# Mutations in a nanobody designed against ribosomal protein uS17

The starting design was a 122-residue nanobody (VHH) with no reliably predicted position on its target, the small ribosomal subunit protein uS17 from the Patescibacteria group. All structures, and every gain, loss or retention of binding, were computed rather than measured.

Target sequence: MTTTNSSKRTDVRRSLIGTVTSNAMAKTIVVRVERMVQHPKYGKTYMVSKKYKAHDAEGKARLGDVVEIQETRPLSADKRWRYIKTITENK

Starting nanobody: QVQLQESGGGSVQAGGSLKLSCAASGRTSSIEAMGWFRQAPGQDREFVATIQSDGSTNYADSVKGRFTISRDNAKNTGYLQMNSLKPEDTAVYYCAAEVLYRSLRNPYALYWGQGTQVTVSS

This is the structural model for those sequences.
């Protein structure tokens, strides 16, 4: 079966970019995703942060790296993301 | 990727002024916003000021009227002019840049500098 490019919209997976805060678990990383958010009424700005567990099958992500993770079918109760690539290596 | 380097921190007496700089390097054309946050010992990092790519600014209430954020797009540098400094402004000041990666579905990355110490003596 061939899925055409015009029909891929229903299978588009979300990507997130964040910093690896843990790689202690086997083939699993924790990625902190941060965004600056403005309060719409009073203009106050604050940082919103959320952590995601992602599968890193090849163990490529290092602590402190800025990485791309992508939505995938659930691999466990808490793991719905997978490592795609490192954007910025930790120095 | 984007690297940020702060400068301009130091010690100053209450009522004094300092100007912080944040030089951005790397893929700087993708920076949507630049901002400053600060962190005093034992506290969470708190918002100070932001400036958007369209020039819109936003300030924390505690610094409004005393601090001015600006950016020089030709130099890829953000600035924070801090006037009428108070001892409670003492903190490590961090530059932040929010980068949009257009090749990814709606993803943002927030990059931080290493921080610069500002100390205000009474």
């Amino acid at each position: 079966m061939t899925t055409t490019n015009s029909s891929k919209r229903t299978d588009v997976r979300r990507s997130l970019i964040g910093t690896v805060t843990s790689n202690a678990m086997a083939k699993t990383i924790v990625v902190r995703v941060e965004r600056m958010v403005q309060h719409p009424k009073y203009g106050k700005t604050y940082m919103v942060s959320k952590k995601y567990k992602a599968h890193d099958a090849e163990g490529k992500a290092r602590l402190g790296d800025v990485v791309e993770i992508q939505e995938t079918r659930p691999l466990s109760a808490d793991k719905r993301w997978r490592y795609i690539k490192t954007i910025t290596e930790n120095k | 990727q984007v690297q940020l380097q702060e400068s301009g921190g130091g010690s100053v007496q209450a009522g004094g002024s300092l100007k912080l700089s944040c030089a951005a390097s790397g893929r700087t054309s993708s920076i949507e916003a630049m901002g400053w946050f600060r962190q005093a010992p034992g506290q969470d990092r708190e918002f100070v000021a932001t400036i958007q790519s369209d020039g819109s600014t936003n300030y924390a209430d505690s610094v409004k009227g005393r601090f001015t954020i600006s950016r020089d797009n030709a130099k890829n540098t953000g600035y924070l002019q801090m006037n009428s400094l108070k001892p409670e402004d003492t903190a490590v000041y961090y530059c932040a840049a929010e980068v949009l990666y257009r090749s990814l579905r709606n993803p943002y990355a927030l990059y931080w500098g290493q921080g610069t110490q500002v100390t205000v003596s009474s």

Residues are numbered sequentially along each chain, not by an antibody scheme, and belong to the nanobody unless marked as the target's. Each variant was made from the parent, the best design up to that point.

## Asparagine 58 to aspartate, leucine 110 to valine

The variant with Asp58 and Val110 was predicted to bind more tightly than the start and became the parent. It settled into a defined position. In CDR2, Asp58 lay against target Lys44 and hydrogen-bonded to target Thr45, including its backbone. In CDR3, Val110 rested on target Glu34. A carboxylate plausibly suits hydrogen-bond donors beside a lysine, but neither mutation was tried alone.

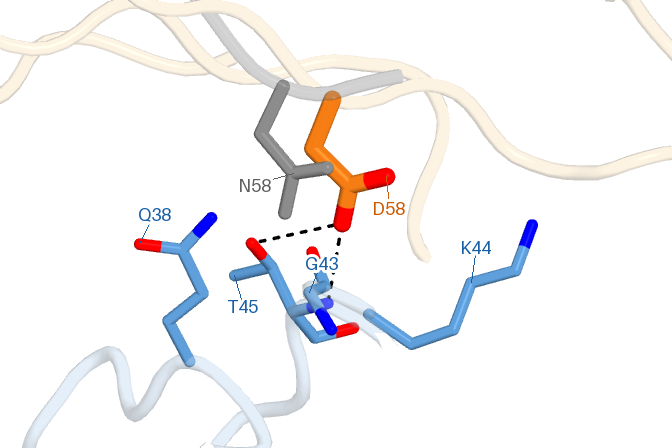
Asparagine 58 to aspartate near target Lys44 and Thr45, with the old side chain gray, the new one orange and target residues blue. Only one of the repeated predictions is pictured each time, with dashes for its possible hydrogen bonds; the description keeps to bonds found in a majority of the models.

## Leucine 104 to alanine, asparagine 106 to glycine

Ala104 and Gly106 left predicted binding about the same, and the parent stayed. Leu104 had only grazed target Lys85, while Asn106 and both replacements made no lasting contact. Elsewhere in CDR3, Tyr101 gained packing and a hydrogen bond with target Lys85, Arg102 formed a salt bridge with target Glu68, and Arg105 stopped packing against target Asp11. These shifts may have balanced out.

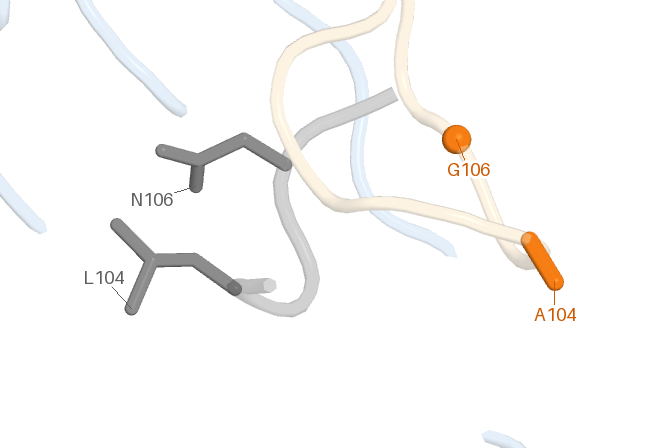
Leucine 104 to alanine and asparagine 106 to glycine, with the parent laid onto the variant's pose.

## Threonine 50 to leucine, tyrosine 101 to valine, asparagine 106 to serine

With Leu50, Val101 and Ser106, the nanobody was predicted to bind much more weakly. It could no longer be placed reliably. In the parent, Thr50 of CDR2 had met target Thr45, and Tyr101 had covered target Ile17. Valine may be too short to replace that ring, although the other mutations could share responsibility.

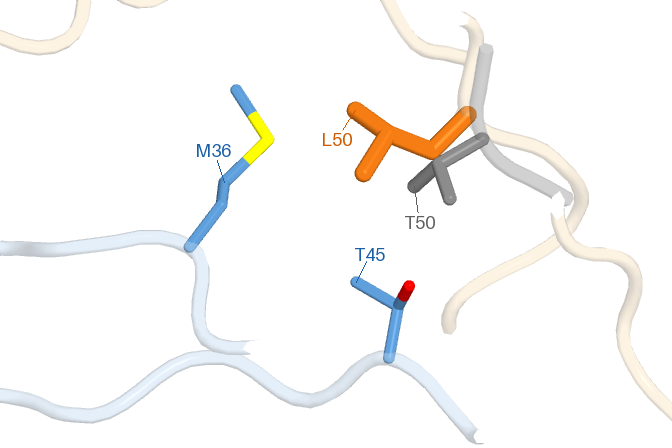
Threonine 50 to leucine, with target Met36 and Thr45.

## Tyrosine 111 to leucine

Leu111 alone gave a variant predicted to bind more weakly. Tyr111, at the end of CDR3, had made only glancing contact with target Val66, Ile87 and Thr88, yet without it the pose became uncertain. Such light contacts do not fully explain the loss; the ring may also have supported the loop.

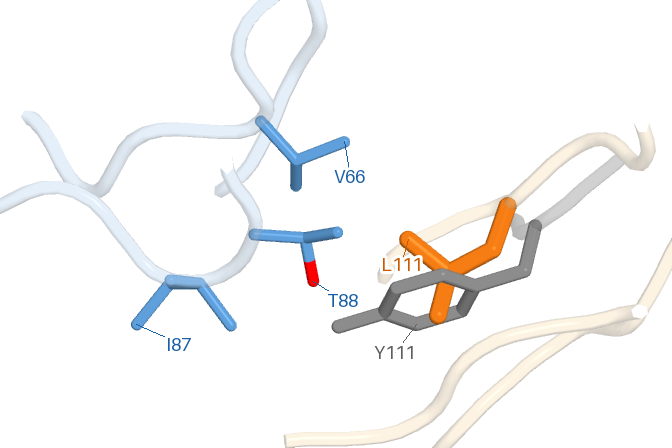
Tyrosine 111 to leucine beside target Val66, Ile87 and Thr88.

## Aspartate 58 to histidine, leucine 104 to phenylalanine, valine 110 to isoleucine

The combination of His58, Phe104 and Ile110 was predicted to bind far more weakly. No dependable pose emerged. Histidine removed the carboxylate that had bonded to target Thr45, while larger side chains replaced those near target Lys85 and Glu34. Either lost hydrogen bonds or crowding could account for the result.

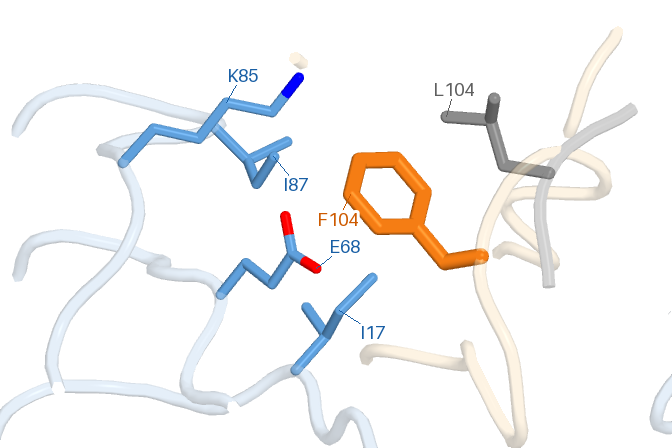
Leucine 104 to phenylalanine among target Ile17, Glu68, Lys85 and Ile87.

## Alanine 33 to leucine, glutamate 98 to aspartate

Predicted binding fell sharply with Leu33 and Asp98, and the nanobody's placement became unclear. Glu98 in CDR3 had packed against target Arg35 and Met36, forming a salt bridge with the first and a hydrogen bond to the backbone of the second. Aspartate keeps the charge but is one carbon shorter, so it may not reach that backbone. Ala33 in CDR1 had just brushed target Met36, and the effect of enlarging it could not be separated.

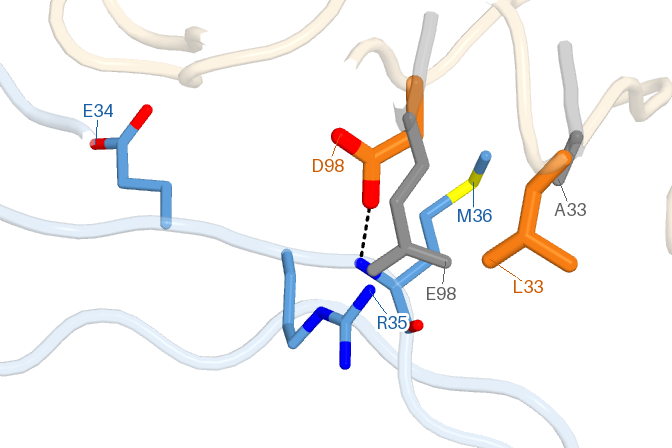
Glutamate 98 to aspartate and alanine 33 to leucine, with target Glu34, Arg35 and Met36.

## Arginine 105 to serine

The Ser105 variant was predicted to bind about as tightly as the parent and was not kept. Arg105 had lain against target Asp11 and hydrogen-bonded to the backbone of target Asp11 and Arg13. Serine instead touched target Arg14 and bonded to the backbone of target Ser15, apparently an even trade.

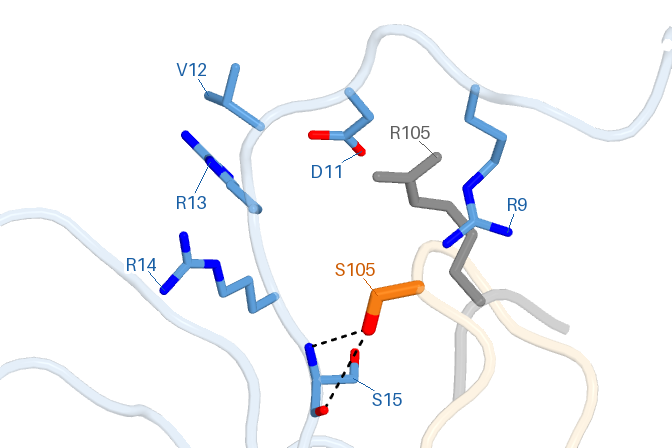
Arginine 105 to serine along the target stretch from Asp11 to Ser15.

## Threonine 50 to lysine, alanine 96 to methionine, tyrosine 108 to glutamate

Carrying Lys50, Met96 and Glu108, the nanobody was predicted to bind much more weakly, and it lost its defined pose. Thr50 had contacted target Thr45; in CDR3, Ala96 had skimmed target Met36 and Tyr108 had leaned on target Arg35. Glutamate might seem a natural partner for arginine, but any attraction evidently did not offset the combined changes.

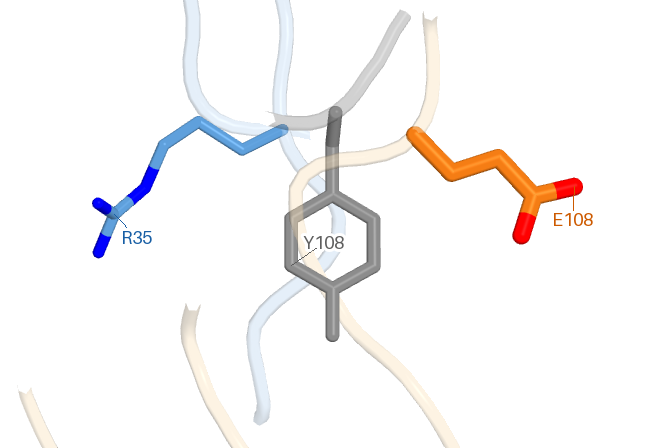
Tyrosine 108 to glutamate next to target Arg35.

## Alanine 96 to leucine, proline 107 to leucine

Leu96 and Leu107 produced a variant predicted to bind more tightly, and both were carried forward. Leu96 packed against target Met36, which alanine had scarcely reached. Leu107 kept proline's contacts with target Ser15 and Leu16 and added target Ile17.

Meanwhile, Asp58 lost its bond to the backbone of target Thr45, and Glu98 lost its packing and salt bridge with target Arg35. Covering more hydrophobic surface probably outweighed those losses, though each leucine's share is unknown.

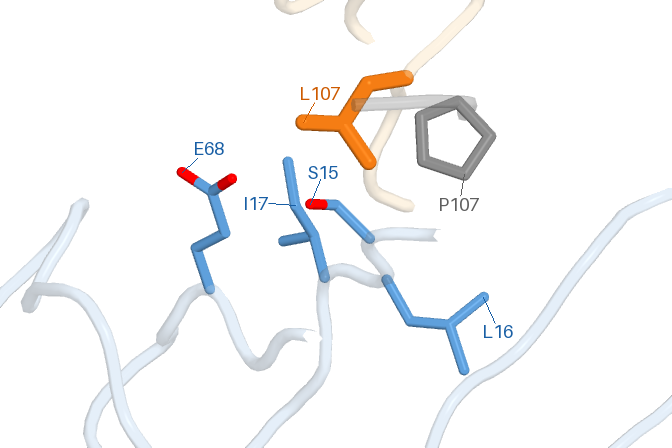
Proline 107 to leucine, with target Ser15, Leu16, Ile17 and Glu68.

## Aspartate 58 to tyrosine, tyrosine 108 to glutamate

Much weaker binding was predicted for Tyr58 with Glu108. The variant had no trustworthy placement. In this parent, Asp58 hydrogen-bonded to target Thr45, whereas Tyr108 only grazed target Ile17. That casts suspicion on the bulky ring at 58, but Glu108 had also appeared in an earlier poor variant.

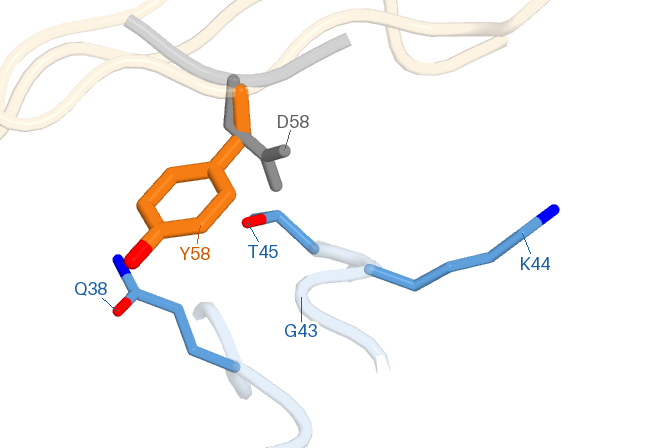
Aspartate 58 to tyrosine near target Gln38, Lys44 and Thr45.

## Tyrosine 108 to tryptophan

With Trp108 as its only mutation, the variant was predicted to bind more tightly and took over as parent. Where tyrosine had brushed target Ile17, tryptophan lay against target Arg35, and Glu98 regained its packing and salt bridge with that arginine. A broad, electron-rich indole suits an arginine side chain, which may explain the gain. It came despite Arg105 losing its backbone bond to target Arg13 and Leu107 leaving target Leu16.

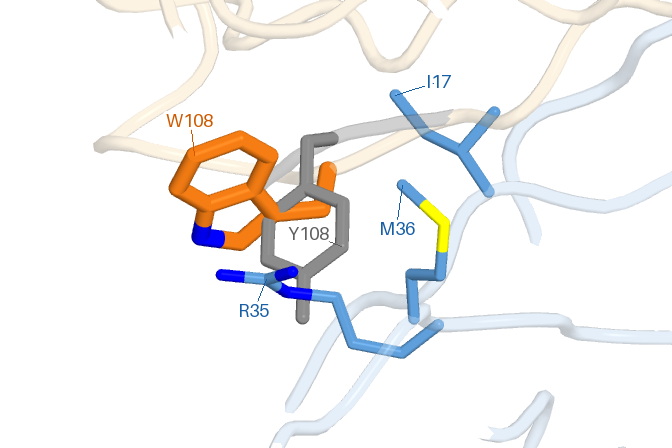
Tyrosine 108 to tryptophan, with target Ile17, Arg35 and Met36.

## Leucine 96 to isoleucine, glutamate 98 to aspartate, leucine 107 to methionine

The variant bearing Ile96, Asp98 and Met107 was predicted to bind far more weakly. Most contacts survived: Ile96 still met target Met36, and Met107 kept leucine's partners and added target Leu16. Asp98 retained the salt bridge to target Arg35 but lost the packing there and the hydrogen bond to the backbone of target Met36. This again suggests that reach matters at 98, without isolating it.

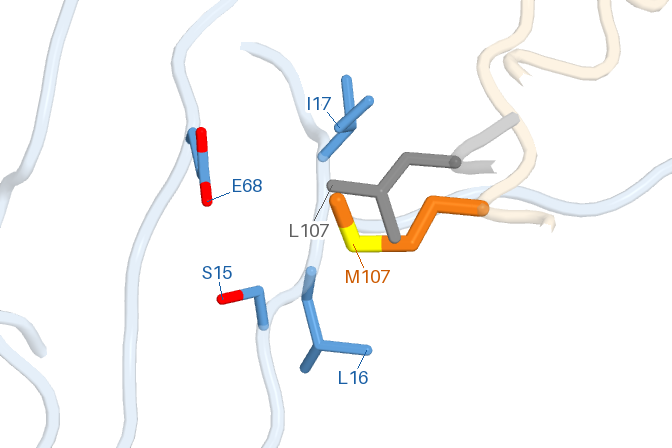
Leucine 107 to methionine beside target Ser15, Leu16, Ile17 and Glu68.

## Aspartate 58 to tyrosine, glutamate 98 to tyrosine, leucine 104 to isoleucine

Together, Tyr58, Tyr98 and Ile104 greatly weakened predicted binding and left the pose unresolved. Both carboxylates that had bonded to the target's backbone, at Thr45 and Met36, were gone, as was the charge paired with target Arg35. That seems a likelier cause than reshaping Leu104, which had rested on target Ile87.

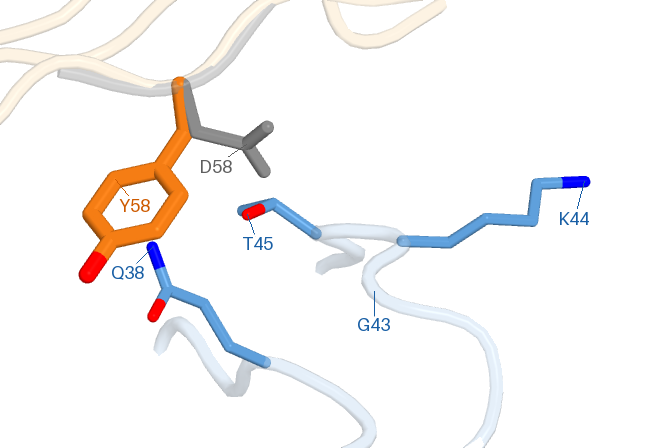
Aspartate 58 to tyrosine near target Lys44 and Thr45, with the variant laid onto the parent's pose.

## Aspartate 54 to glycine, tryptophan 108 to lysine

Predicted binding was essentially unchanged by Gly54 and Lys108, so the parent was retained. Position 54 in CDR2 made no stable contact in either form. Lys108 gave up tryptophan's packing against target Arg35 and only skimmed target Ile17, while Glu98 lost its packing and salt bridge with the same arginine. Those contacts therefore looked dispensable, though nothing at the interface showed what compensated for them.

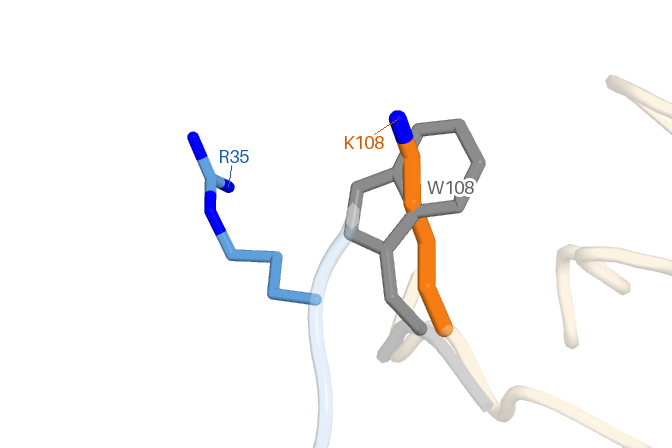
Tryptophan 108 to lysine next to target Arg35.

## Leucine 96 to glutamate, valine 110 to tryptophan

A variant with Glu96 and Trp110 was predicted to bind much more weakly. It found no convincing position. Glutamate put a charge where leucine had covered the target's hydrophobic Met36, and tryptophan needed far more room than valine had occupied against target Glu34. Either could have disrupted the interface.

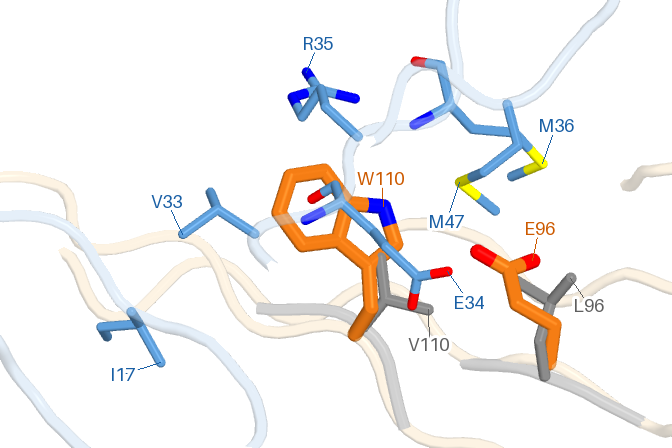
Valine 110 to tryptophan and leucine 96 to glutamate near target Glu34, Met36 and Met47, with the variant laid onto the parent's pose.

## Alanine 33 to isoleucine, tyrosine 101 to phenylalanine, tryptophan 108 to lysine

Given Ile33, Phe101 and Lys108, the nanobody was predicted to bind more tightly, and all three passed into the parent. Ile33 turned a marginal contact with target Met36 into packing, and Phe101 covered target Ile17 and Ile87 as tyrosine had. Lys108 and Glu98 again let go of target Arg35, and Glu98 also stopped packing against target Met36.

Since Lys108 had made little difference alongside Gly54, the gain more likely came from added hydrophobic bulk at 33, removal of the hydroxyl at 101, or both.

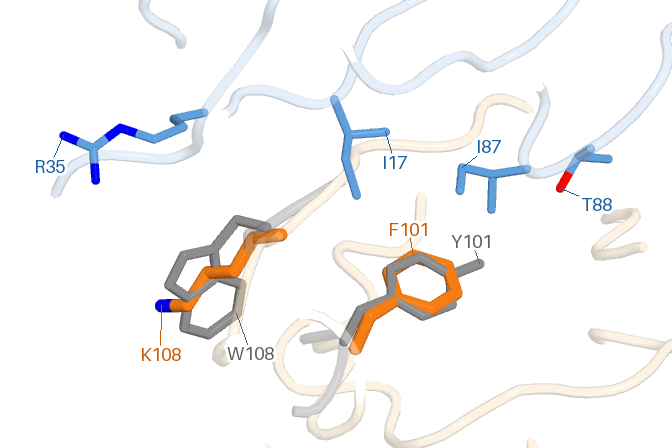
Tyrosine 101 to phenylalanine and tryptophan 108 to lysine, with target Ile17, Arg35 and Ile87.

## Phenylalanine 101 to valine, leucine 107 to threonine, alanine 109 to tryptophan

Val101, Thr107 and Trp109 yielded a variant predicted to bind far more weakly, with no reliable pose. All three original CDR3 residues had packed around target Ile17. Shrinking two and greatly enlarging the third probably spoiled the fit of this hydrophobic cluster.

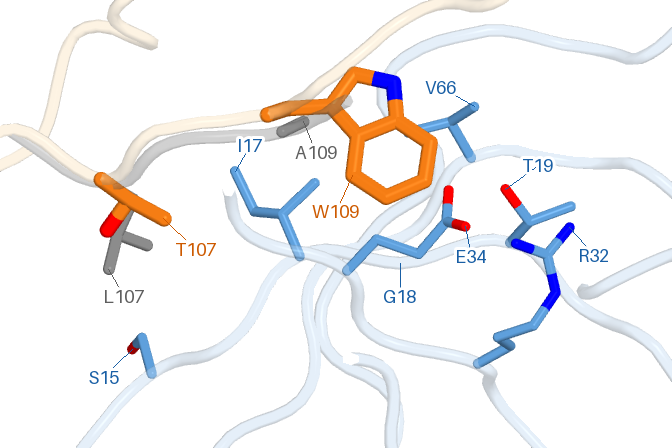
Alanine 109 to tryptophan and leucine 107 to threonine among target Ser15, Ile17, Glu34 and Val66.

## Threonine 50 to glutamine, leucine 107 to threonine

Binding was predicted to be much weaker with Gln50 and Thr107. Gln50 packed against target Met36, which threonine had only brushed. Thr107 kept target Ile17 and gained target Leu16, but lost leucine's contacts with target Ser15 and Glu68.

Elsewhere, framework Phe37 left target Met36, and Asp58 lost its bond to the backbone of target Thr45. New contacts from Leu104 and Arg105, and the separation of Lys64 from the like-charged target Lys44, apparently could not compensate.

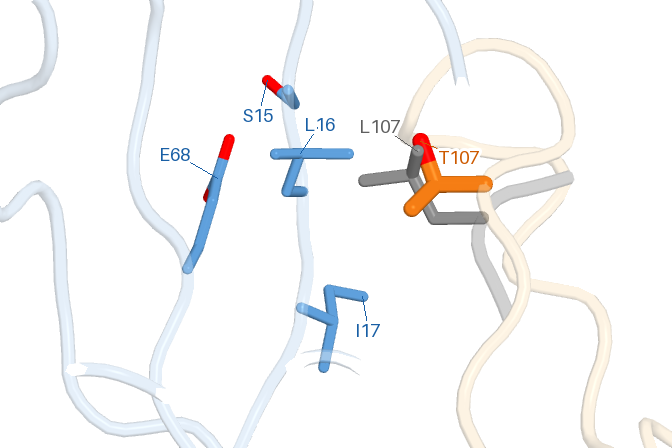
Leucine 107 to threonine, with target Ser15, Leu16, Ile17 and Glu68.

## Leucine 96 to isoleucine, tyrosine 111 to isoleucine

The variant pairing Ile96 with Ile111 was predicted to bind more weakly. Ile96 preserved the contact with target Met36, and Val110 gained one with target Arg35. Ile111 still touched target Val66 but lacked tyrosine's packing and hydrogen bond with target Thr88. Together with the earlier Leu111 result, this suggests that an aliphatic side chain is a poor substitute here.

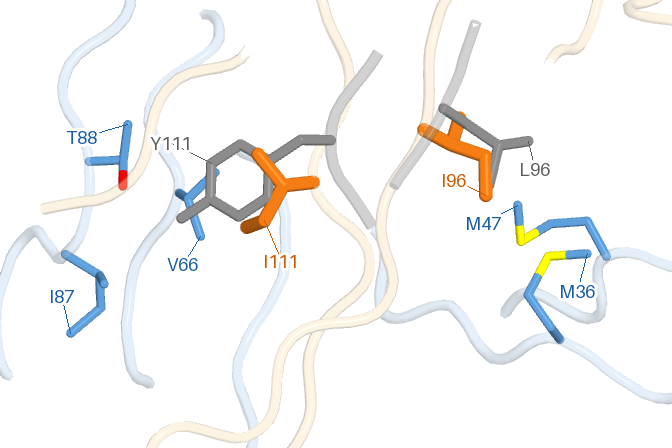
Tyrosine 111 to isoleucine and leucine 96 to isoleucine, with target Met36, Val66 and Thr88.

## The resulting design

The best design was the variant that introduced Ile33, Phe101 and Lys108, having inherited Asp58, Leu96, Leu107 and Val110. It was predicted to bind much more tightly than the start, with a confidently modelled interface.

Final nanobody: QVQLQESGGGSVQAGGSLKLSCAASGRTSSIEIMGWFRQAPGQDREFVATIQSDGSTDYADSVKGRFTISRDNAKNTGYLQMNSLKPEDTAVYYCLAEVLFRSLRNLKAVYWGQGTQVTVSS

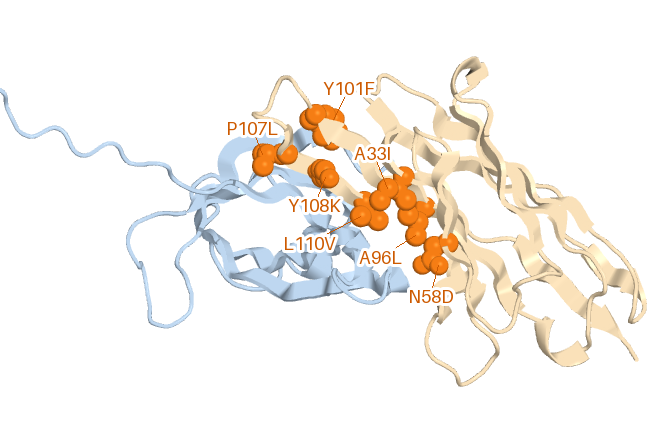
The final complex, with the target pale blue, the nanobody pale orange and side chains that differ from the start as orange spheres.

## What uS17 wants from a binder

The predictions favored hydrophobic cover over two patches on the target's strands. Ile33, Phe37 and Leu96 gathered around target Met36, with Val110 and Trp112 against target Glu34 and Met47. Phe101, Leu104, Leu107 and Ala109 covered the patch formed by target Ile17 and Ile87. The preferred set had an aromatic ring at 101, leucines at 96 and 107, and compact residues at 109 and 110, although most of this evidence came from combined mutations.

The favored polar residues were Asp58, bonding to target Thr45; Glu98, reaching the backbone of target Met36; and Tyr111, bonding to target Thr88. Framework Asp61 added a salt bridge with target Lys44. Position 105 accepted arginine or serine, and 108 accepted tryptophan or lysine, with the salt bridge from Glu98 to target Arg35 appearing optional.

The predictions disfavored aliphatic residues at 111, and combinations that put a ring at 58, shortened Glu98, replaced Thr50, or introduced valine at 101, threonine at 107, glutamate at 96 or 108, or tryptophan at 109 or 110.